# Antibody design against a bacterial FeoA-like protein

An arginine stands out from one helix of the target, a bacterial ferrous iron transporter FeoA-like domain-containing protein, and the starting antibody Fv presses its heavy-chain CDR-H2 against it. All structures and binding outcomes here are computer predictions, and none has been measured.

Target sequence: MKLNELGKGETAMIDAFHLPFEIERRLLALGMTPGTTVDVVDRKGKGVMIVTVRGTRFAMGYNLTRNVDVTREVYHG

Starting design: VH: EVQLVQSGGGLVKPGGSLRLSCAASGITFSGYSASWVRQAPGKGLEWVSVIYFIGSPKYADSVKGRFTISRDNSKNTLYLQMNSLRAEDTAVYYCARGPEGLFGILVFDYWGQGTLVTVSS VL: DIQMTQSPSSLSASVGDRVTITCRASQSIYYDLNWYQQKPGKAPKLLIYAAYILQSGVPSRFSGSGSETEFTLTISSLHPDDFATYYCQQSDFLTPWTFGQGTKVEIK

Structure prediction before any mutation:
Amino acid sequence: MKLNELGKGETAMIDAFHLPFEIERRLLALGMTPGTTVDVVDRKGKGVMIVTVRGTRFAMGYNLTRNVDVTREVYHG
Amino acid sequence: EVQLVQSGGGLVKPGGSLRLSCAASGITFSGYSASWVRQAPGKGLEWVSVIYFIGSPKYADSVKGRFTISRDNSKNTLYLQMNSLRAEDTAVYYCARGPEGLFGILVFDYWGQGTLVTVSS
Amino acid sequence: DIQMTQSPSSLSASVGDRVTITCRASQSIYYDLNWYQQKPGKAPKLLIYAAYILQSGVPSRFSGSGSETEFTLTISSLHPDDFATYYCQQSDFLTPWTFGQGTKVEIK
């Protein structure tokens, strides 16, 4: 599933990026790597998602978040 | 108080060079992307160049190979080196910066006052 | 490159009027569109980003709508301070970032 499909309060692991190399490098340098957990803190309108990665908050645009593959975390009931 | 204070414009002959400066106070360029945007007299806005926190600078096709964007984080200052200037480069040049931590959307929420560059024989 | 076309190029309106300005993109830009206001001799001022989000300090009479290729800036009740030129800007993460040609709002 894509990062932008997550709702407020959801947690997922980053699987892959489908972004131009230079954009991916900037995200990787900020600690957004495959295998890293992302927590959705909030959403602003339809076009901005606020997340936490490694304890740091980021605001991300829609076209960016639609190109990041994630796996929603599953917990035991 | 946030200010982007520009300097370095003026009149120059075709083929000449100028360096524009944009000094920030109340906000920083370090850790952000920053851009130059120009406006020819009586015309609309045109993006010119961006420097990222991380990554290679980018340029509009009309200025590639002639203009170089740079910054000096110790002076909190953005620069545009303009070489091989042409009449069509005549414009007011604005420096601009977006908010911290916003990725994948280029937003210009802080602007300098503008610096006029006139390229004339 | 993504081309942005604004409509109308200019309009005349009275204080209190509802004003709408349209911006069309040559391909889908999803929600990645900003609106700016510019007065003569001044730098542009950000009004709206991500199609819908009102910038801090901007009056609530300004609103944005649309997605994909067609976007609208609305001023619900025009004020004397709103006579200016308005620009849309596509803000995808890839360069170049392009502006519409502008819409001048003049007093009738």
């Amino acid at each position: 599933m894509k990062l932008n499909e997550l709702g407020k309060g959801e947690t997922a692991m980053i699987d892959a990026f489908h972004l131009p190399f230079e954009i991916e490098r900037r995200l990787l340098a900020l600690g957004m790597t495959p295998g890293t957990t992302v927590d959705v803190v909030d959403r602003k309108g339809k076009g901005v998602m606020i997340v936490t990665v490694r304890g740091t908050r980021f605001a991300m645009g829609y076209n960016l978040t639609r190109n990041v593959d994630v796996t929603r975390e599953v917990y035991h009931g | 108080e946030v200010q982007l204070v520009q300097s370095g414009g003026g009149l120059v002959k075709p083929g000449g060079s100028l360096r524009l400066s944009c000094a920030a106070s109340g906000i920083t360029f370090s850790g952000y992307s920053a851009s130059w945007v120009r406006q020819a007299p009586g015309k609309g806005l045109e993006w010119v160049s961006v420097i990222y926190f991380i990554g290679s600078p980018k340029y509009a096709d009309s200025v590639k190979g002639r203009f170089t964007i740079s910054r000096d984080n110790s002076k909190n200052t953005l620069y545009l080196q303009m070489n091989s200037l042409r009449a069509e480069d005549t414009a007011v040049y604005y420096c601009a910066r977006g908010p911290e931590g916003l990725f994948g959307i280029l937003v210009f929420d802080y602007w300098g006052q503008g610096t006029l560059v006139t390229v004339s024989s | 490159d993504i081309q942005m076309t604004q409509s109308p190029s200019s309009l005349s309106a009275s204080v209190g009027d509802r004003v709408t300005i349209t911006c069309r993109a040559s391909q889908s830009i999803y929600y990645d569109l900003n609106w700016y206001q510019q007065k003569p001799g001044k730098a542009p001022k950000l009004l709206i980003y991500a199609a819908y989000i009102l910038q801090s300090g901007v009056p609530s009479r300004f609103s944005g709508s649309g997605s994909e290729t067609e976007f609208t800036l609305t001023i619900s009740s025009l004020h004397p301070d709103d006579f200016a030129t308005y620009y849309c800007q596509q803000s995808d993460f890839l360069t170049p970032w392009t502006f519409g040609q502008g819409t001048k709002v003049e007093i009738k």

Numbering runs sequentially along each chain, without an antibody numbering scheme. Binder residues are labelled heavy or light.

The arginine is target R26, which shares its helix with E22, I23, A29 and L30. The site continues across a strand bearing F58 to G61, a helix bearing Y62, N63 and R66, and a turn from K44 to V48. CDR-H3 pairs its backbone with the strand, while the light chain covers the latter helix and the turn. Each trial is compared with the baseline, the best design up to that point.

## Trial 1: light Y52→K

In this variant, the predicted bond with the target is far weaker than in the baseline. Light Y52, in CDR-L2, only grazes target K46, and the lysine variant has no reliable pose. Repulsion is a plausible cause, since the new positive charge would lie near target K44 and K46.

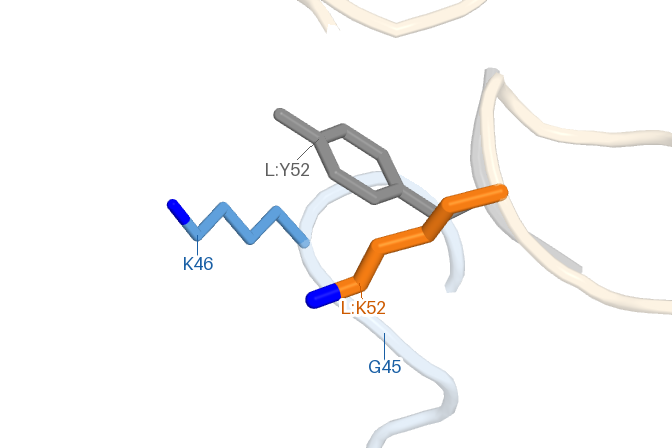
Light Y52→K near target G45 and K46, overlaid on the earlier pose, with the old side chain gray, the new one orange and target residues blue. Throughout, dashed lines are the polar contacts of just the one model drawn; the discussion ignores those that don't recur across predictions.

## Trial 2: light L94→H

The modelled interaction keeps roughly the strength of the baseline. Histidine rests on target P20 as leucine does, so this CDR-L3 contact seems not to require an aliphatic side chain. Elsewhere, light D32 and light Y52 gain packing, while heavy I54 leaves target A29 and light D92 loses its hydrogen bond to target N63. The baseline stays.

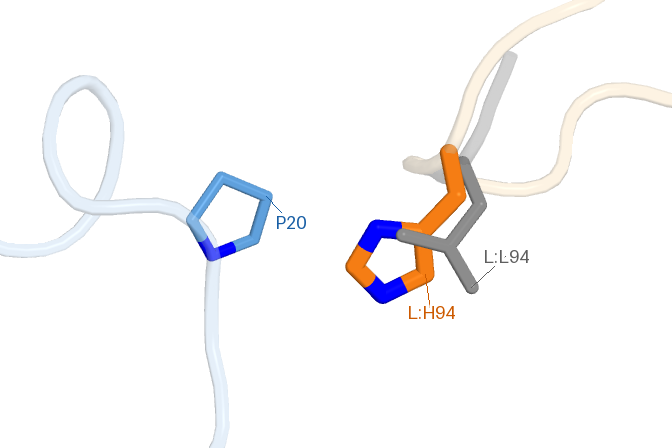
Light L94→H beside target P20, with the old binder overlaid on the new pose.

## Trial 3: light D32→N

Due to this replacement, the predicted interaction is severely undermined. Light D32, in CDR-L1, only brushes target Y62 and N63, yet the asparagine variant cannot be placed with confidence. Such faint contacts do not explain the loss. Asparagine keeps the size but removes the charge, which may help organize the loop or complement the basic target surface.

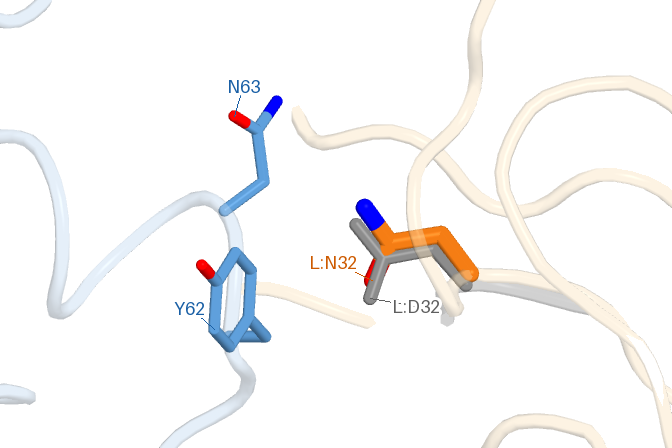
Light D32→N near target Y62 and N63, overlaid on the earlier pose.

## Trial 4: light Y31→N / light F93→Y

This variant is expected to bind far more weakly than the baseline, and its pose is uncertain. Light Y31 normally lies against target K46, G47 and Y62, while light F93 sits among target L19, P20, I23, N63 and L64. Asparagine gives up a broad ring, and tyrosine brings a hydroxyl into a largely nonpolar patch. Either could be responsible.

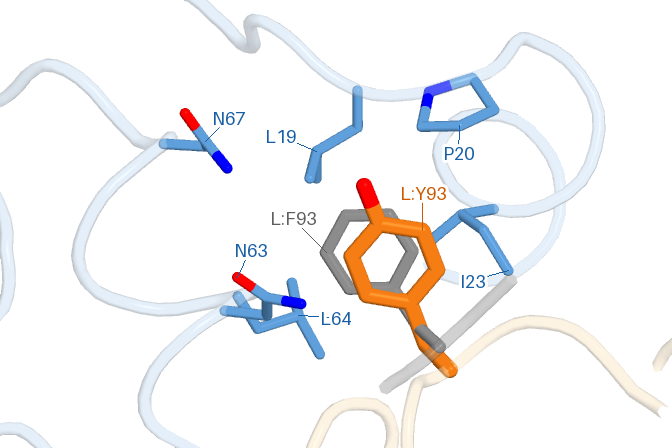
Light F93→Y with target L19, P20, I23, N63, L64 and N67.

## Trial 5: heavy G101→W

The computed interaction holds at about baseline strength. Heavy G101, in CDR-H3, forms a backbone-to-backbone hydrogen bond with target A59. Tryptophan preserves it and adds packing on the same residue. There appears to be room for a large side chain but little reward for it, and glycine stays.

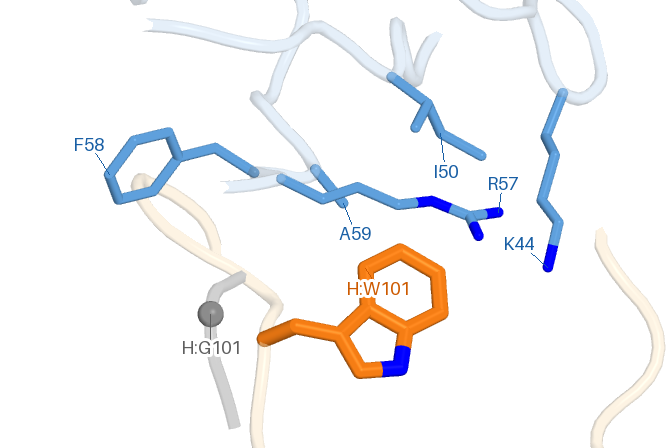
Heavy G101→W with target K44, I50, R57, F58 and A59.

## Trial 6: light D92→H / light F93→N

With these replacements, the predicted interaction is badly undermined, and no dependable pose emerges. In the baseline, light D92 hydrogen-bonds to target N63 and light F93 covers the nonpolar patch around target I23. A small polar asparagine should cover that patch poorly, but the loss of the neighbouring acid may also contribute.

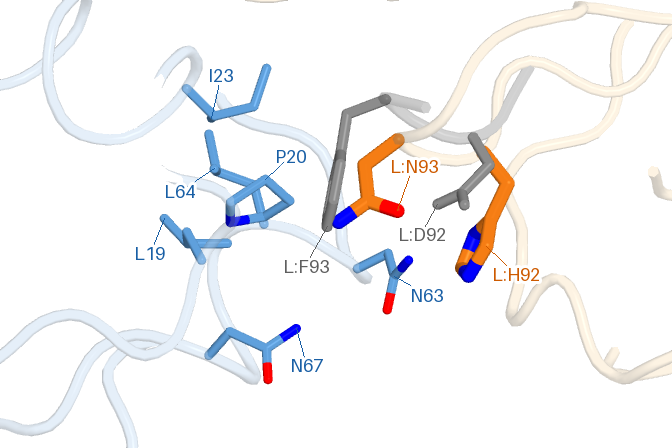
Light D92→H / light F93→N with target L19, P20, I23, N63, L64 and N67, overlaid on the earlier pose.

## Trial 7: light D32→L

In this variant, the modelled bond is far weaker than in the baseline. As with asparagine, the marginal contact with target Y62 and N63 gives way to an unresolved pose. A polar and a nonpolar substitute both fare badly, which suggests that the carboxylate itself matters.

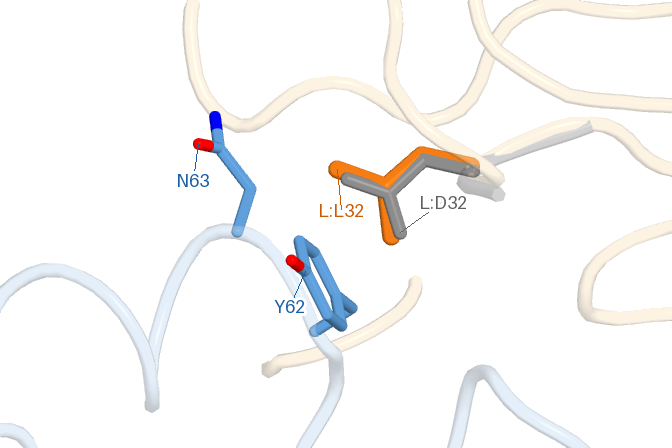
Light D32→L near target Y62 and N63, overlaid on the earlier pose.

## Trial 8: heavy L106→Y / light L94→R

The predicted interaction gains strength over the baseline. Heavy L106, in CDR-H3, has no lasting target contact, and tyrosine just reaches target R26. Light R94 gives up leucine's packing on target P20 without finding a steady partner.

The gains appear in CDR-H2: heavy F53 packs against target R26, heavy I54 against target R25, and the heavy S56 backbone hydrogen-bonds to target E22. Meanwhile heavy I54 leaves target A29 and light A50 leaves target G47. The benefit may come from a reseating on the helix, though this trial cannot assign it to either replacement. Both enter the baseline.

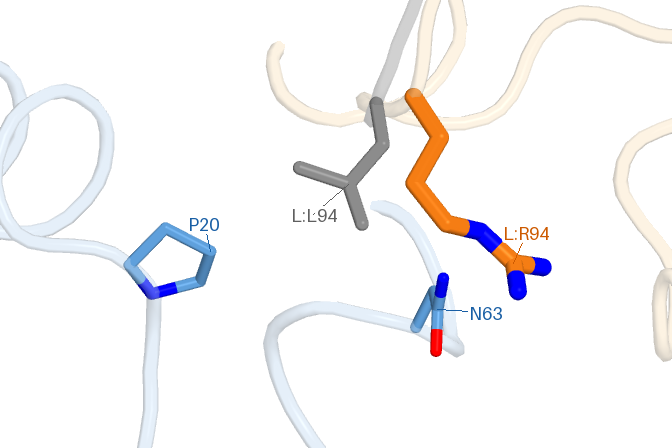
Light L94→R with target P20 and N63.

## Trial 9: light Y52→D

Due to this replacement, the computed interaction is reinforced. In the current baseline, light Y52 makes no consistent contact. Aspartate nestles against target G45 and hydrogen-bonds to the backbone of target K46, and light I53 also gains contact with target G45.

A short acid suits a turn with exposed backbone and flanking lysines. Together with the lysine result in trial 1, this suggests a preference for negative charge, although no salt bridge appears. Light D52 is carried forward.

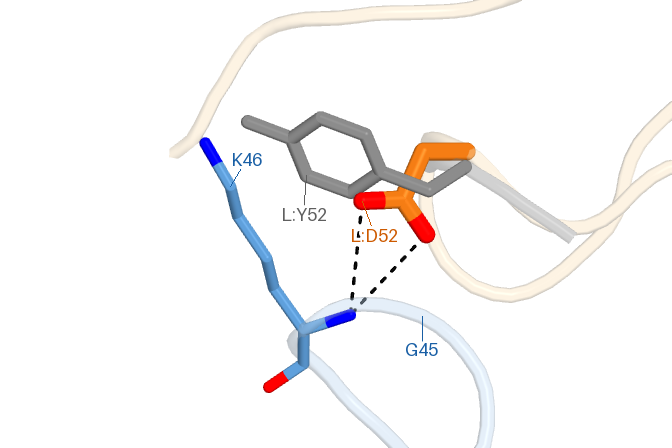
Light Y52→D beside target G45 and K46.

## Trial 10: heavy S56→E / light R94→L

The predicted bond is about as strong as in the baseline. Heavy S56 hydrogen-bonds to target E22 through both backbone and side chain, whereas glutamate makes no stable contact. The restored light L94 packs against target P20 and E22, and heavy I54 regains target A29.

Losses and gains may cancel. Still, the result hints that light R94 is dispensable and that heavy Y106 may matter more in trial 8. The baseline is unchanged.

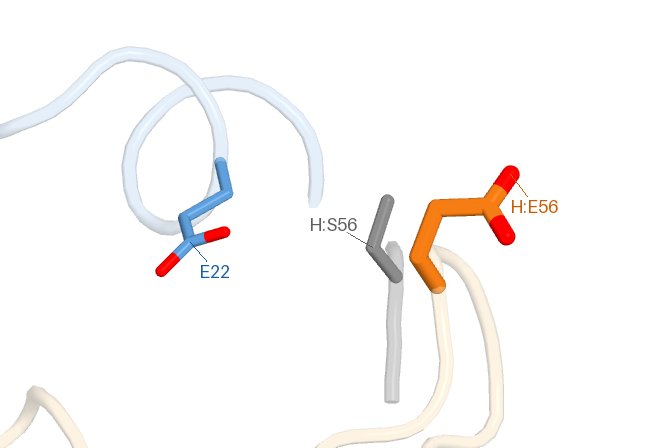
Heavy S56→E near target E22.

## Trial 11: heavy S56→G

The modelled interaction stays near baseline strength. Glycine loses serine's hydrogen bonds to target E22 and merely skims target R26. With no second replacement to compensate, this suggests that those bonds add little, perhaps because water can satisfy the same groups.

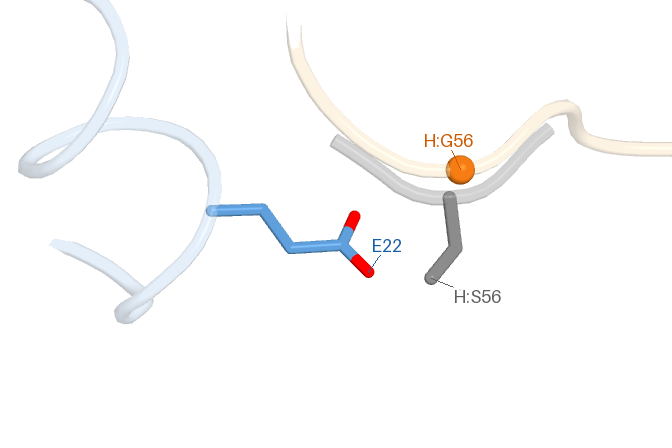
Heavy S56→G near target E22.

## Trial 12: heavy S56→R

With arginine here, the predicted interaction is essentially undisturbed. It could in principle pair with target E22, but it trades serine's hydrogen bonds for only a glancing contact. The position seems indifferent to charge, and serine stays.

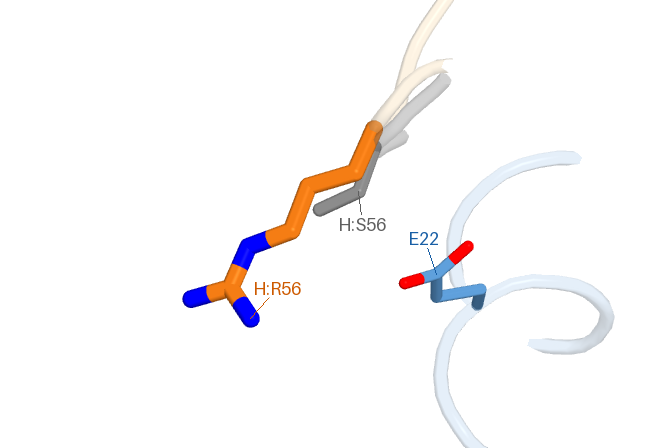
Heavy S56→R near target E22.

## Trial 13: heavy G55→K / light I53→T

In this variant, the computed bond is far weaker than in the baseline. Heavy G55 lies lightly against target E22, R25 and R26, and lysine packs on E22. Light I53 covers target K44, G45 and V48, whereas threonine keeps only K44, adding a hydrogen bond to its backbone.

Light Y49 and light A50 gain packing at the turn, but CDR-H2 loosens. Heavy Y52 loses its packing on target R26, heavy I54 its backbone hydrogen bond to that arginine, and heavy F53 its contact with target L30. Replacing glycine may distort the loop, though the smaller, more polar threonine could share the blame.

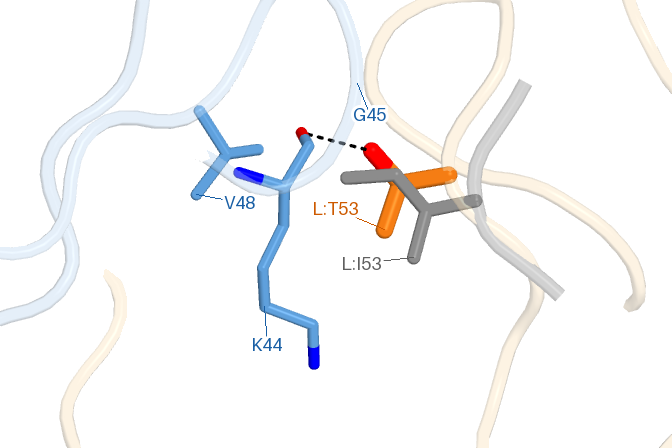
Light I53→T with target K44, G45 and V48.

## Trial 14: heavy L102→M

The predicted interaction retains about the baseline's strength. Heavy L102, in CDR-H3, packs against target V48 and A59, while methionine keeps only A59. Heavy I105 picks up target V48, A59 and M60, so the loop seems to redistribute its nonpolar contacts without net gain. Leucine stays.

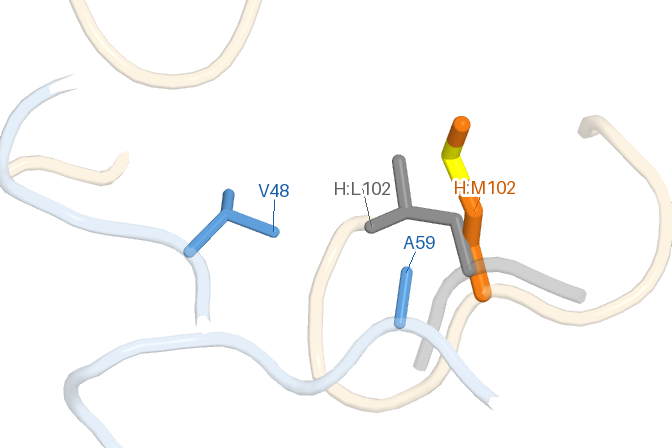
Heavy L102→M with target V48 and A59.

## Trial 15: light Y31→K / light D52→N

Due to these replacements, the modelled interaction is sharply undermined, leaving no trustworthy pose. The variant removes the ring that lies on target K46, G47 and Y62 and neutralizes the acid that binds the K46 backbone. Both changes make the binder more positive opposite a lysine-rich turn, a plausible penalty, but their effects cannot be separated.

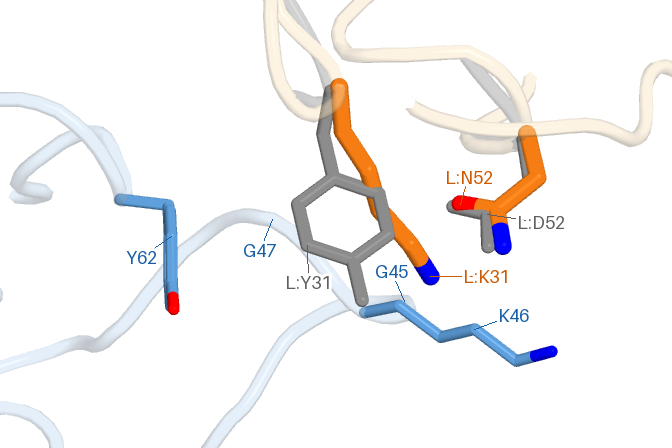
Light Y31→K / light D52→N with target G45, K46, G47 and Y62, overlaid on the earlier pose.

## Trial 16: heavy G101→Q / light F93→W

This variant is expected to bind about as strongly as the baseline. Heavy Q101 preserves the backbone hydrogen bond to target A59. Light W93 keeps phenylalanine's contacts with target L19, P20, I23 and N63 and also reaches L64, so the patch appears to accept a larger ring. Light Y30 gains target N63, while heavy S56 loses its hydrogen bonds to target E22. Neither replacement is kept.

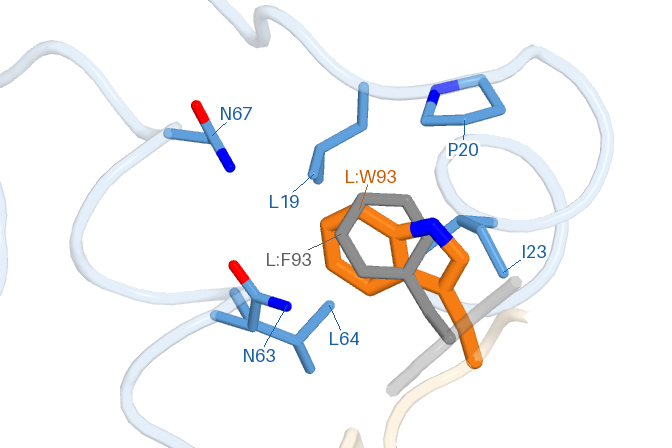
Light F93→W with target L19, P20, I23, N63, L64 and N67.

## The resulting design

The best design comes from trial 9 and carries heavy L106→Y / light Y52→D / light L94→R. It is predicted to bind far better than the start, with moderate confidence in the modelled interface.

Final design: VH: EVQLVQSGGGLVKPGGSLRLSCAASGITFSGYSASWVRQAPGKGLEWVSVIYFIGSPKYADSVKGRFTISRDNSKNTLYLQMNSLRAEDTAVYYCARGPEGLFGIYVFDYWGQGTLVTVSS VL: DIQMTQSPSSLSASVGDRVTITCRASQSIYYDLNWYQQKPGKAPKLLIYAADILQSGVPSRFSGSGSETEFTLTISSLHPDDFATYYCQQSDFRTPWTFGQGTKVEIK

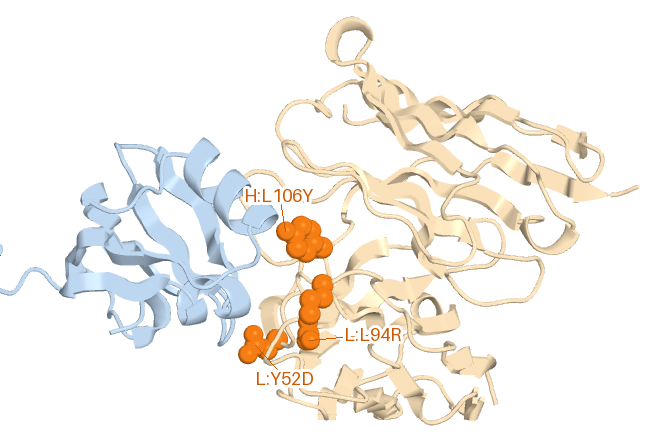
The whole final complex, with the target pale blue, the binder pale orange and side chains that differ from the start as orange spheres.

## What this target wants from a binder

On the target's R26 helix, the predictions favor a closely seated CDR-H2, with aromatic heavy Y52 and F53 against the arginine, the heavy I54 backbone bonded to it, and heavy K58 forming a salt bridge with target E22. Along the strand, heavy G101 and F103 supply backbone hydrogen bonds, with nonpolar heavy L102, F103 and I105 packing alongside. These contacts are modelled, but most are not tested individually.

On the light chain, the predictions favor aspartate at 52, facing the target's lysine-rich turn, and at 32, despite its sparse contacts. They also support keeping tyrosine at light 31 and a large nonpolar ring at light 93, although that evidence comes from paired replacements. Light Y30 and D92 add hydrogen bonds to target R66 and N63.

Heavy 56, heavy 101 and light 94 tolerate varied side chains. The predictions argue against adding positive charge near target K44 and K46, removing the acid at light 32, or replacing heavy G55 and light I53 together with lysine and threonine.